The site on this XRE family transcriptional regulator from an unclassified Chryseobacterium is largely helical, with leucines, isoleucines and other nonpolar residues set among glutamates and lysines. A binder has to cover the greasy surface while accommodating the charges beside it. All structures and binding effects here are model predictions, not experimental measurements.

Target sequence: MIKFKLLEARKRRKYTQEYMAAALYMDISNYSRRENGQIKINRKEWQRLAEVLTIPLEQIYESDDEGFLKDQTMDNHTFGNNSSQNISELQKSIEKLVLEMDKLKEEIHHLKSRNRY

Starting design, an 86-residue helical minibinder: SEEERAIRRIRRRARRIMREILKAANRAKTERLFERILEFFLDIVEDIFKDVKNPGLRRIFRWMRRILEEAIKEDKVDVDKAVNAN

A model of the two together, with the target as the first chain:
């Protein structure tokens, strides 16, 4: 599940994903996957993120069962299976697209590395 | 050149990804969700191209940013028209 509160807090501080990854002692790809909800953020990682952002943990924490698509259900009456099925399909589509964006990022970074040498 | 081939490959992938992003956003039932999906991917695009100086890659970035920013202004987007526009 995409971690919008974390993403917005990072952007407010004007921190890059690279900066956040360094603070967690991980590669930028591994951080990006956590922010995008493809890899779970554990409790120690959540605490570290809050420290780096200088913000209470409660303002960035999102469980994998909450977040992005919850806003759609909160604004609408949530009665009816069609709404639940459409949200699940949309979430799966977004998750697939995040993977494709990661592949695009890797290809661009590979080209940058050759250009530097 | 290998660089030119790499840039063309990246452009093709970017066009395919953009088409799918717009299709996904069009499935949103509310304007707020539509905008959030597009804003989410706009952030990713900006991150991917941060510090990229190559003119061909910068052109791809500006194209992706423009499409997403224009789509955010609308409640729904014609995917083919948006992607095939300059």
């Amino acid at each position: 599940m995409i971690k919008f509160k974390l993403l917005e807090a990072r952007k407010r501080r004007k921190y890059t994903q690279e900066y956040m990854a360094a603070a967690l002692y991980m590669d930028i790809s591994n951080y990006s996957r956590r922010e995008n909800g493809q890899i779970k953020i554990n409790r120690k990682e959540w605490q570290r993120l809050a420290e780096v952002l200088t913000i209470p943990l409660e303002q960035i924490y999102e469980s994998d069962d909450e977040g992005f698509l919850k806003d759609q259900t909160m604004d609408n009456h949530t009665f009816g299976n069609n709404s639940s099925q459409n949200i699940s399909e949309l979430q799966k589509s977004i998750e697939k697209l995040v993977l494709e964006m990661d592949k695009l990022k890797e290809e661009i970074h590979h080209l940058k590395s050759r250009n530097r040498y | 050149s290998e660089e030119e081939r790499a840039i063309r490959r990246i452009r093709r992938r970017a066009r395919r990804i953009m088409r799918e992003i717009l299709k996904a956003a069009n499935r949103a039932k509310t304007e707020r969700l539509f905008e959030r999906i597009l804003e989410f991917f706009l952030d990713i695009v900006e991150d991917i191209f941060k510090d990229v100086k190559n003119p061909g890659l910068r052109r791809i970035f500006r194209w992706m940013r423009r499409i997403l920013e224009e789509a955010i202004k609308e409640d729904k987007v014609d995917v083919d028209k948006a992607v095939n526009a300059n």

Binder helix 1 initially follows the target from E89 to R114. Helix 2 meets the same stretch and also reaches target F4, F68 and L69. Mutations always refer to the binder, and each trial modifies the running best, beginning with the starting design.

## Trial 1: E20A

E20A leaves computed binding about the same and is not kept. Alanine lies against target L97 just as the helix 1 glutamate does, suggesting that this contact needs neither length nor charge.

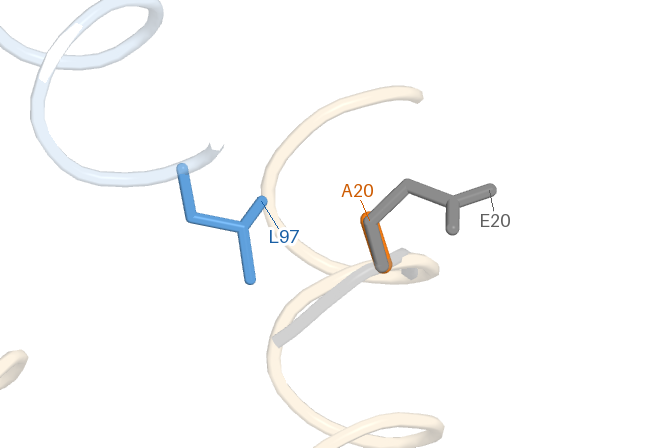
E20A beside target L97, with the old side chain gray, the new one orange and target residues blue. Throughout, dashed lines are the polar contacts of just the one model drawn; the description keeps to bonds found in a majority of the models.

## Trial 2: D43L

D43L ranks better and becomes the running best. The helix 2 aspartate has no stable partner, while leucine grazes target E8. Elsewhere, binder A28 meets target L90, and binder E31 hydrogen-bonds to target S83 and N86. Removing a negative charge near E8 may matter more than leucine's light contact.

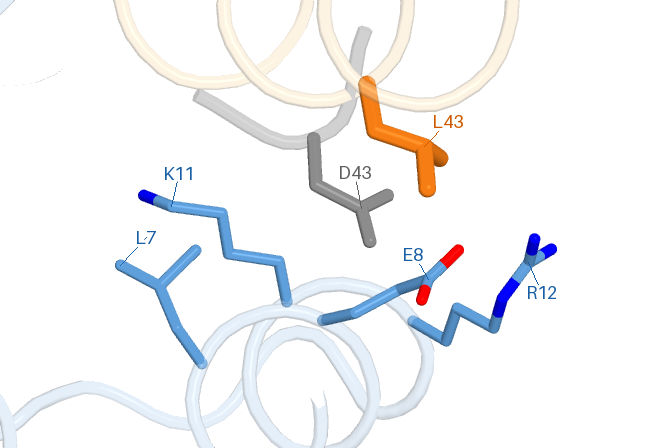
D43L with target L7, E8, K11 and R12.

## Trial 3: E20D/L43D/W63R

With E20D/L43D/W63R, computed binding goes down. Binder D20 still touches target L97, and position 63 in helix 3 has no lasting target contact before or after. Restoring aspartate at 43 undoes the previous gain and is the likeliest cause, though the others may contribute.

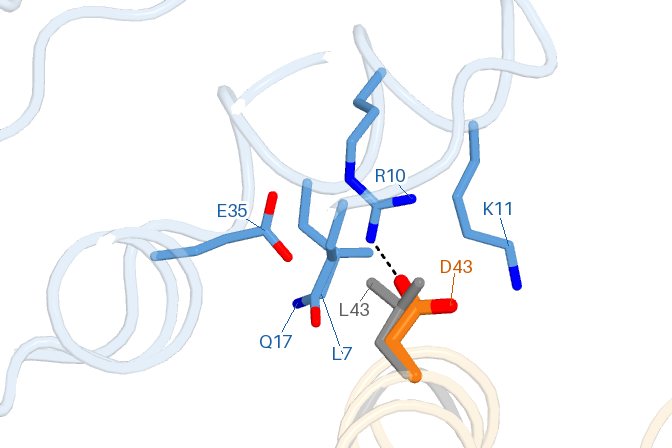
L43D with target L7, R10 and K11, the old binder overlaid on the new pose.

## Trial 4: R13N/I21M/F41K

R13N/I21M/F41K ranks far worse, and no reliable complex is predicted. In the running best, binder R13 lies on target L104 and pairs with E107, binder I21 touches target L97, and binder F41 covers target I94, L97, V98 and M101. Lysine in that nonpolar patch would plausibly be costly, but its effect is not isolated.

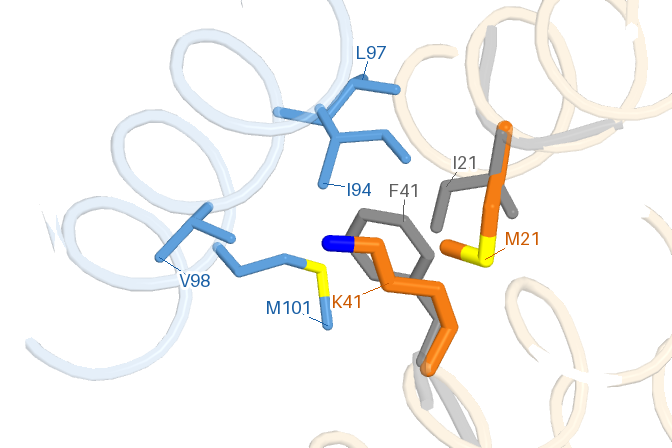
F41K and I21M, overlaid on the earlier pose, with target I94, L97, V98 and M101.

## Trial 5: I17V

I17V ranks about level with the running best and is dropped. On helix 1, isoleucine reaches target E100, M101 and L104, whereas the shorter valine keeps only M101. The extra reach appears dispensable.

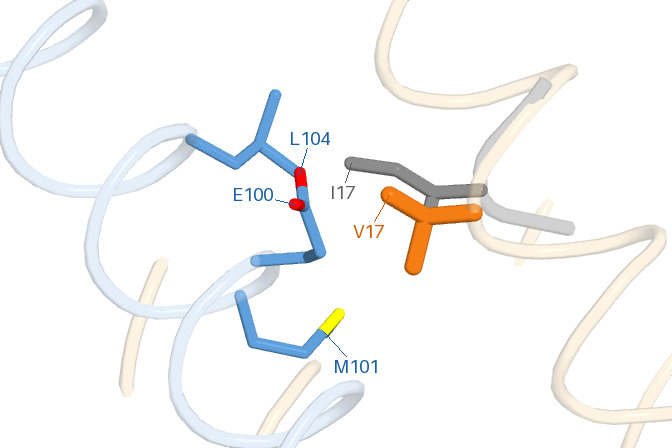
I17V with target E100, M101 and L104.

## Trial 6: I48V

Computed binding holds steady with I48V, which is not adopted. Either branched side chain on helix 2 rests against target M101 and K105. New contacts elsewhere, including binder M64 with target M101, bring no net gain.

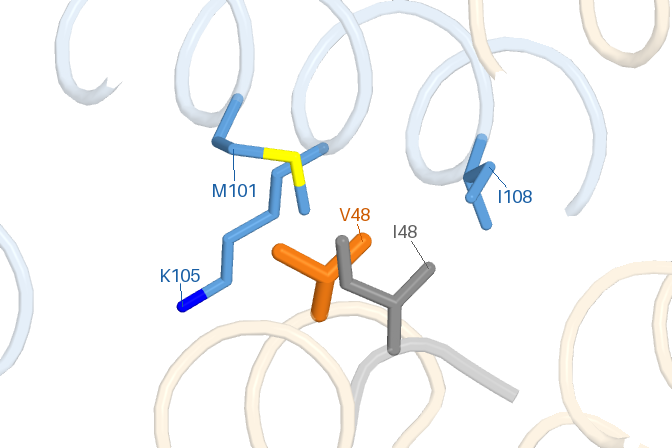
I48V with target M101, K105 and I108.

## Trial 7: R36L

R36L is predicted to make little difference, so the running best stands. The helix 2 arginine forms a salt bridge with target E8, touches F68 and hydrogen-bonds to Q72. Leucine instead sits against target F4 and E8, so nonpolar packing may compensate for the lost polar bonds.

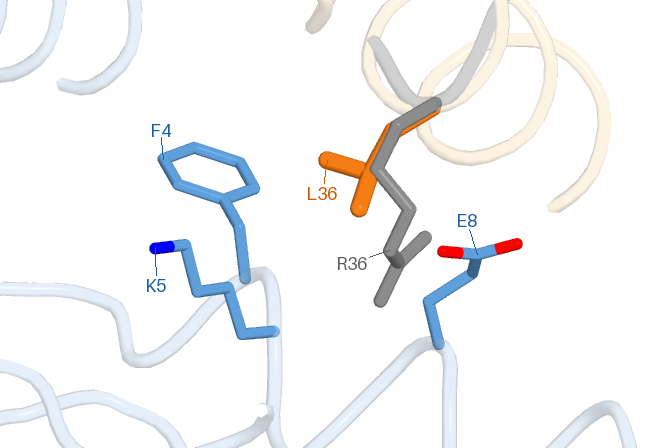
R36L with target F4, K5 and E8, the old binder overlaid on the new pose.

## Trial 8: E2D/E20D/R36Y

E2D/E20D/R36Y also ranks about the same and is set aside. Binder position 2 loses a faint contact with target R114, and binder D20 stays on target L97. Tyrosine at 36 trades arginine's partners for target L7 and K11, again suggesting that the E8 salt bridge is replaceable.

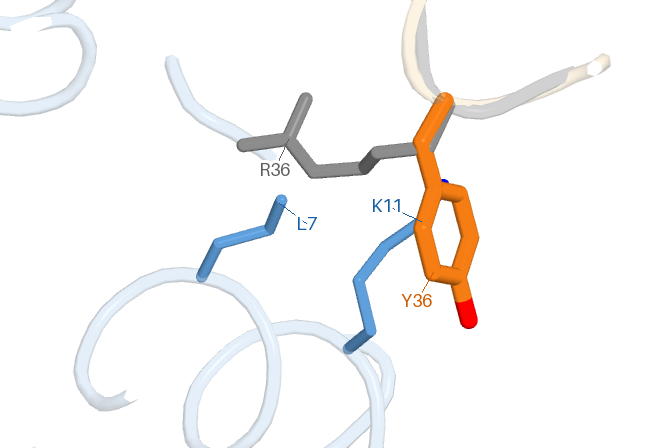
R36Y with target L7 and K11, the old binder overlaid on the new pose.

## Trial 9: I37W

I37W is predicted to diminish binding sharply. The helix 2 isoleucine fits against target L90 and I94; tryptophan keeps I94 but exchanges L90 for F68. Binder R36 loses target F68, and binder E31 loses target S83 and I87. The large ring probably disturbs a fit that suits a compact side chain.

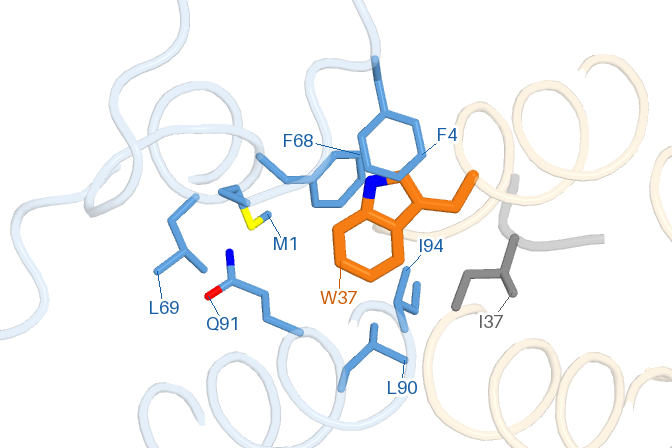
I37W with target F4, F68, L69, L90 and I94.

## Trial 10: R9W

R9W leaves the ranking essentially unchanged and is not retained. Tryptophan on helix 1 leans on target E107 where arginine forms a salt bridge, and binder R13 loses its bridge to E107 too. These charge pairs seem to add little that packing cannot replace.

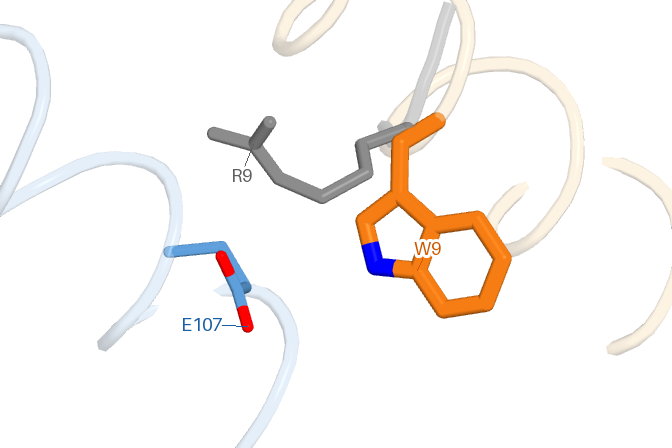
R9W beside target E107.

## Trial 11: E20V/I44D/D47E

Computed binding goes down steeply with E20V/I44D/D47E. Binder V20 keeps target L97. On helix 2, aspartate replaces isoleucine against target M101, and E47 loses the salt bridges that D47 makes with target K11 and K105. Both a charge against methionine and the lost pairing could hurt, and the trial cannot separate them.

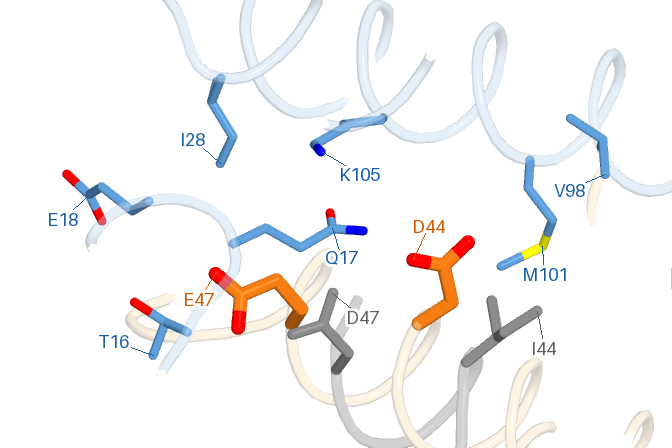
I44D and D47E with target V98, M101 and K105.

## Trial 12: L33V/E39R/I48V

L33V/E39R/I48V is predicted to boost binding, and all three helix 2 mutations enter the running best. Binder V33 keeps target L69 and adds Q72, while binder V48 retains target M101 and K105. Position 39 has no stable partner with either charge. I48V alone is neutral, which points toward the other mutations or the combination, but the contacts do not settle it.

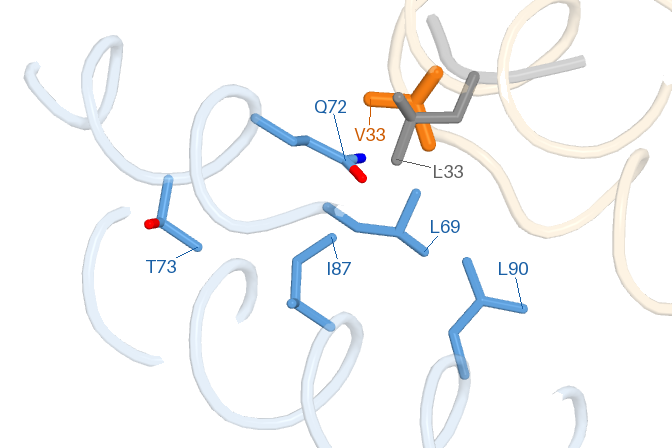
L33V with target L69, Q72, T73, I87 and L90.

## Trial 13: K29Y/V33N/D47E

K29Y/V33N/D47E ranks worse. In a binder loop, tyrosine packs against and hydrogen-bonds to target N86, which lysine only brushes. Binder E47 keeps both lysine salt bridges this time. Binder N33 loses target Q72 and puts a polar amide against L69, a possible but unproven source of the decline.

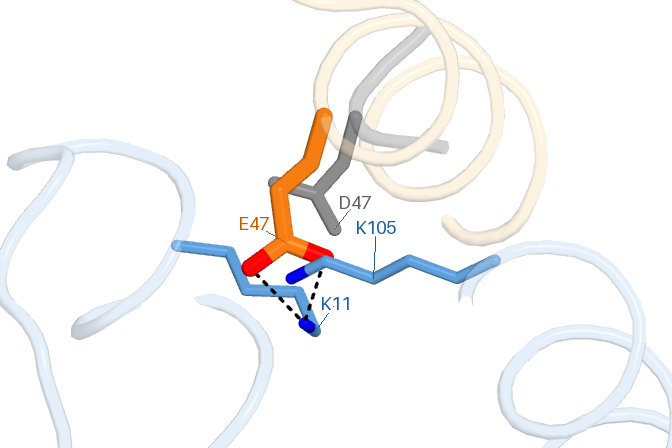
D47E with target K11 and K105.

## Trial 14: A24E/R27F/V52R

A24E/R27F/V52R ranks far worse, leaving no dependable pose. Beforehand, binder A24 skims target L90 and L97, binder R27 lies on target L90 and hydrogen-bonds to S93, and loop residue V52 skims target I108 and K112. Larger, charged residues beside nonpolar surface could be responsible, as could losing the hydrogen bond.

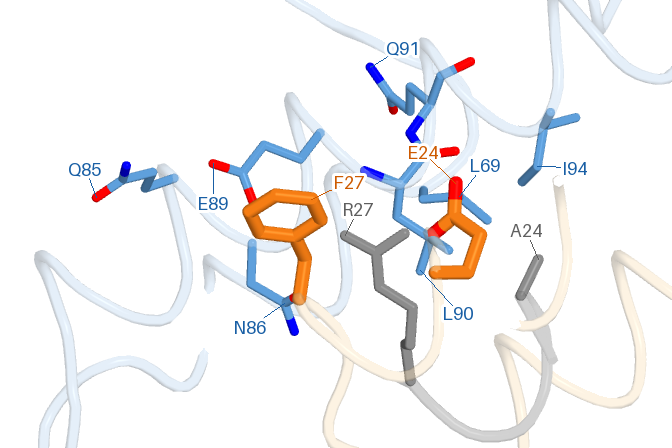
A24E and R27F, overlaid on the earlier pose, with target N86, E89, L90 and I94.

## Trial 15: I17V

Repeated on the current running best, I17V again leaves computed binding level and is not kept. Valine gives up target E100 and L104 but holds M101, so the tolerance carries over to this background.

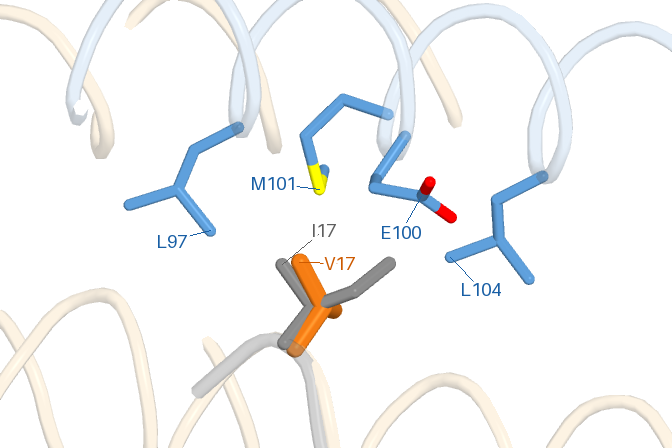
I17V with target L97, E100, M101 and L104.

## Trial 16: E20W/V45M/M64V

E20W/V45M/M64V is predicted to diminish binding greatly, and the placement becomes uncertain. In the running best, binder E20 touches target L97, binder V45 grazes target M101, and binder M64 reaches M101 from helix 3. Added bulk at 20 or 45, or lost reach at 64, may each disrupt the packing.

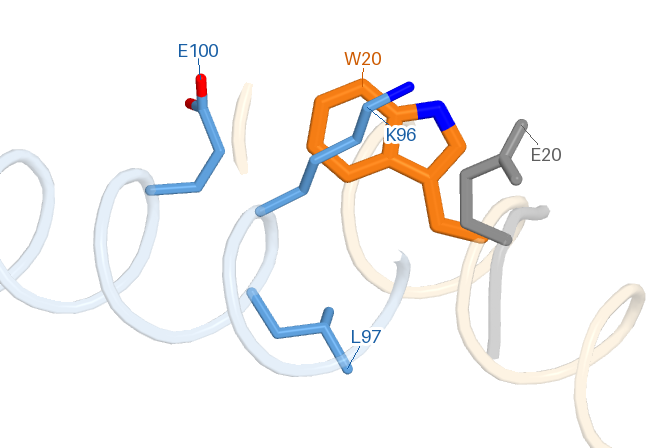
E20W with target K96, L97 and E100.

## Trial 17: E4A

E4A has no clear effect on the ranking and is left out. Neither side chain at this early helix 1 position engages the target consistently, which fits the result.

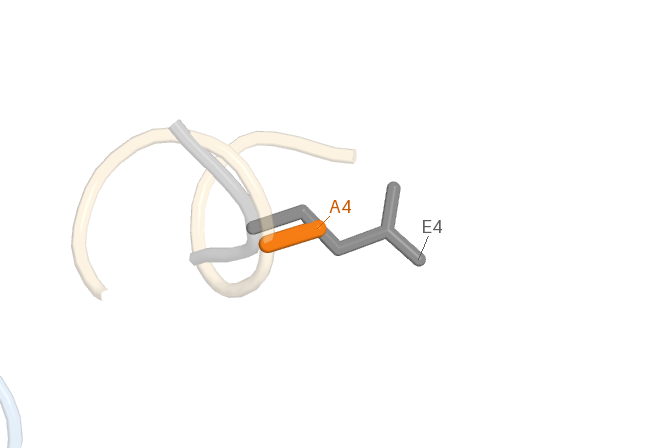
E4A, with no target residue near enough to be drawn.

## Trial 18: V33L/L43D/V48I

With V33L/L43D/V48I, computed binding goes down. Binder L33 loses target Q72, and binder I48 keeps valine's partners. Binder L43 now lies along target E8, K11 and R12, and aspartate forfeits all of them. This agrees with the earlier preference for leucine, although the reversions share the result.

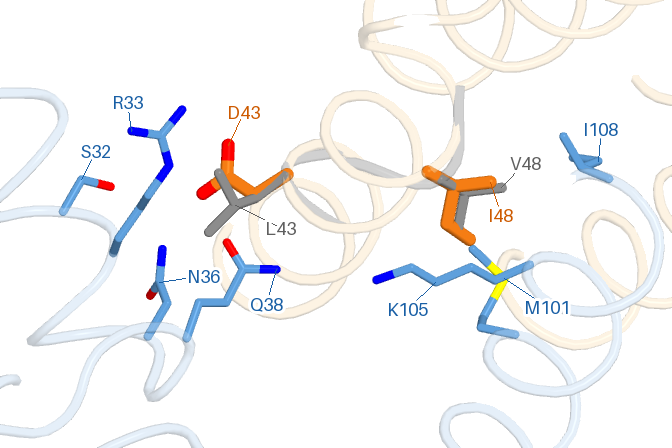
L43D and V48I with target M101, K105 and I108, the old binder overlaid on the new pose.

## What the target wants

The overall best comes from trial 12 and carries L33V/E39R/D43L/I48V. It ranks far better than the start, with a confidently predicted interface.

Final design: SEEERAIRRIRRRARRIMREILKAANRAKTERVFERILRFFLLIVEDVFKDVKNPGLRRIFRWMRRILEEAIKEDKVDVDKAVNAN

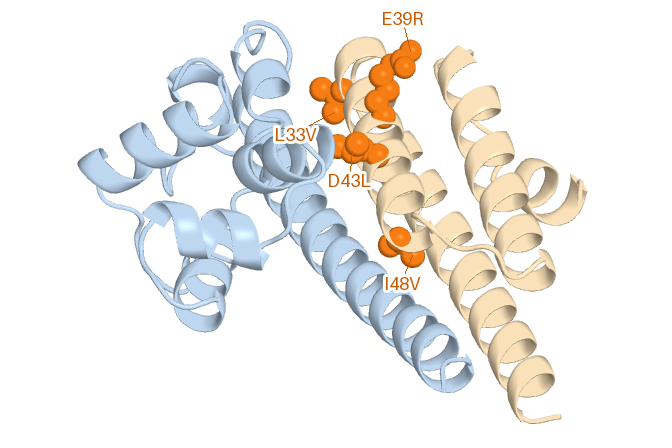
The final complex, with the target pale blue, the binder pale orange and side chains that differ from the start as orange spheres.

The predictions favor a nonpolar face on binder helix 2. I37 covers target L69, L90 and I94, while aromatic F40 and F41 together span target F4, L7, F68, I94, L97 and V98. Binder I44 and V48 meet target M101. Binder I10, I17, F49 and L57 extend the cover over target L104, I108 and L111.

At the edges, the predictions favor leucine over aspartate at binder position 43, the only gain traced to a single mutation. The best design also has a compact valine at 33, an acid at 47 between target K11 and K105, and R27 hydrogen-bonded to target S93. Binder positions 9 and 36 accept uncharged replacements, 17 and 48 take isoleucine or valine, and 20 takes alanine or either acid.

The clearest thing to avoid is tryptophan at binder position 37. Charges at 24, 41, 44 or 52, asparagine at 33 and added bulk at 20 or 45 are also suspect, though each appears only in combinations that lower computed binding.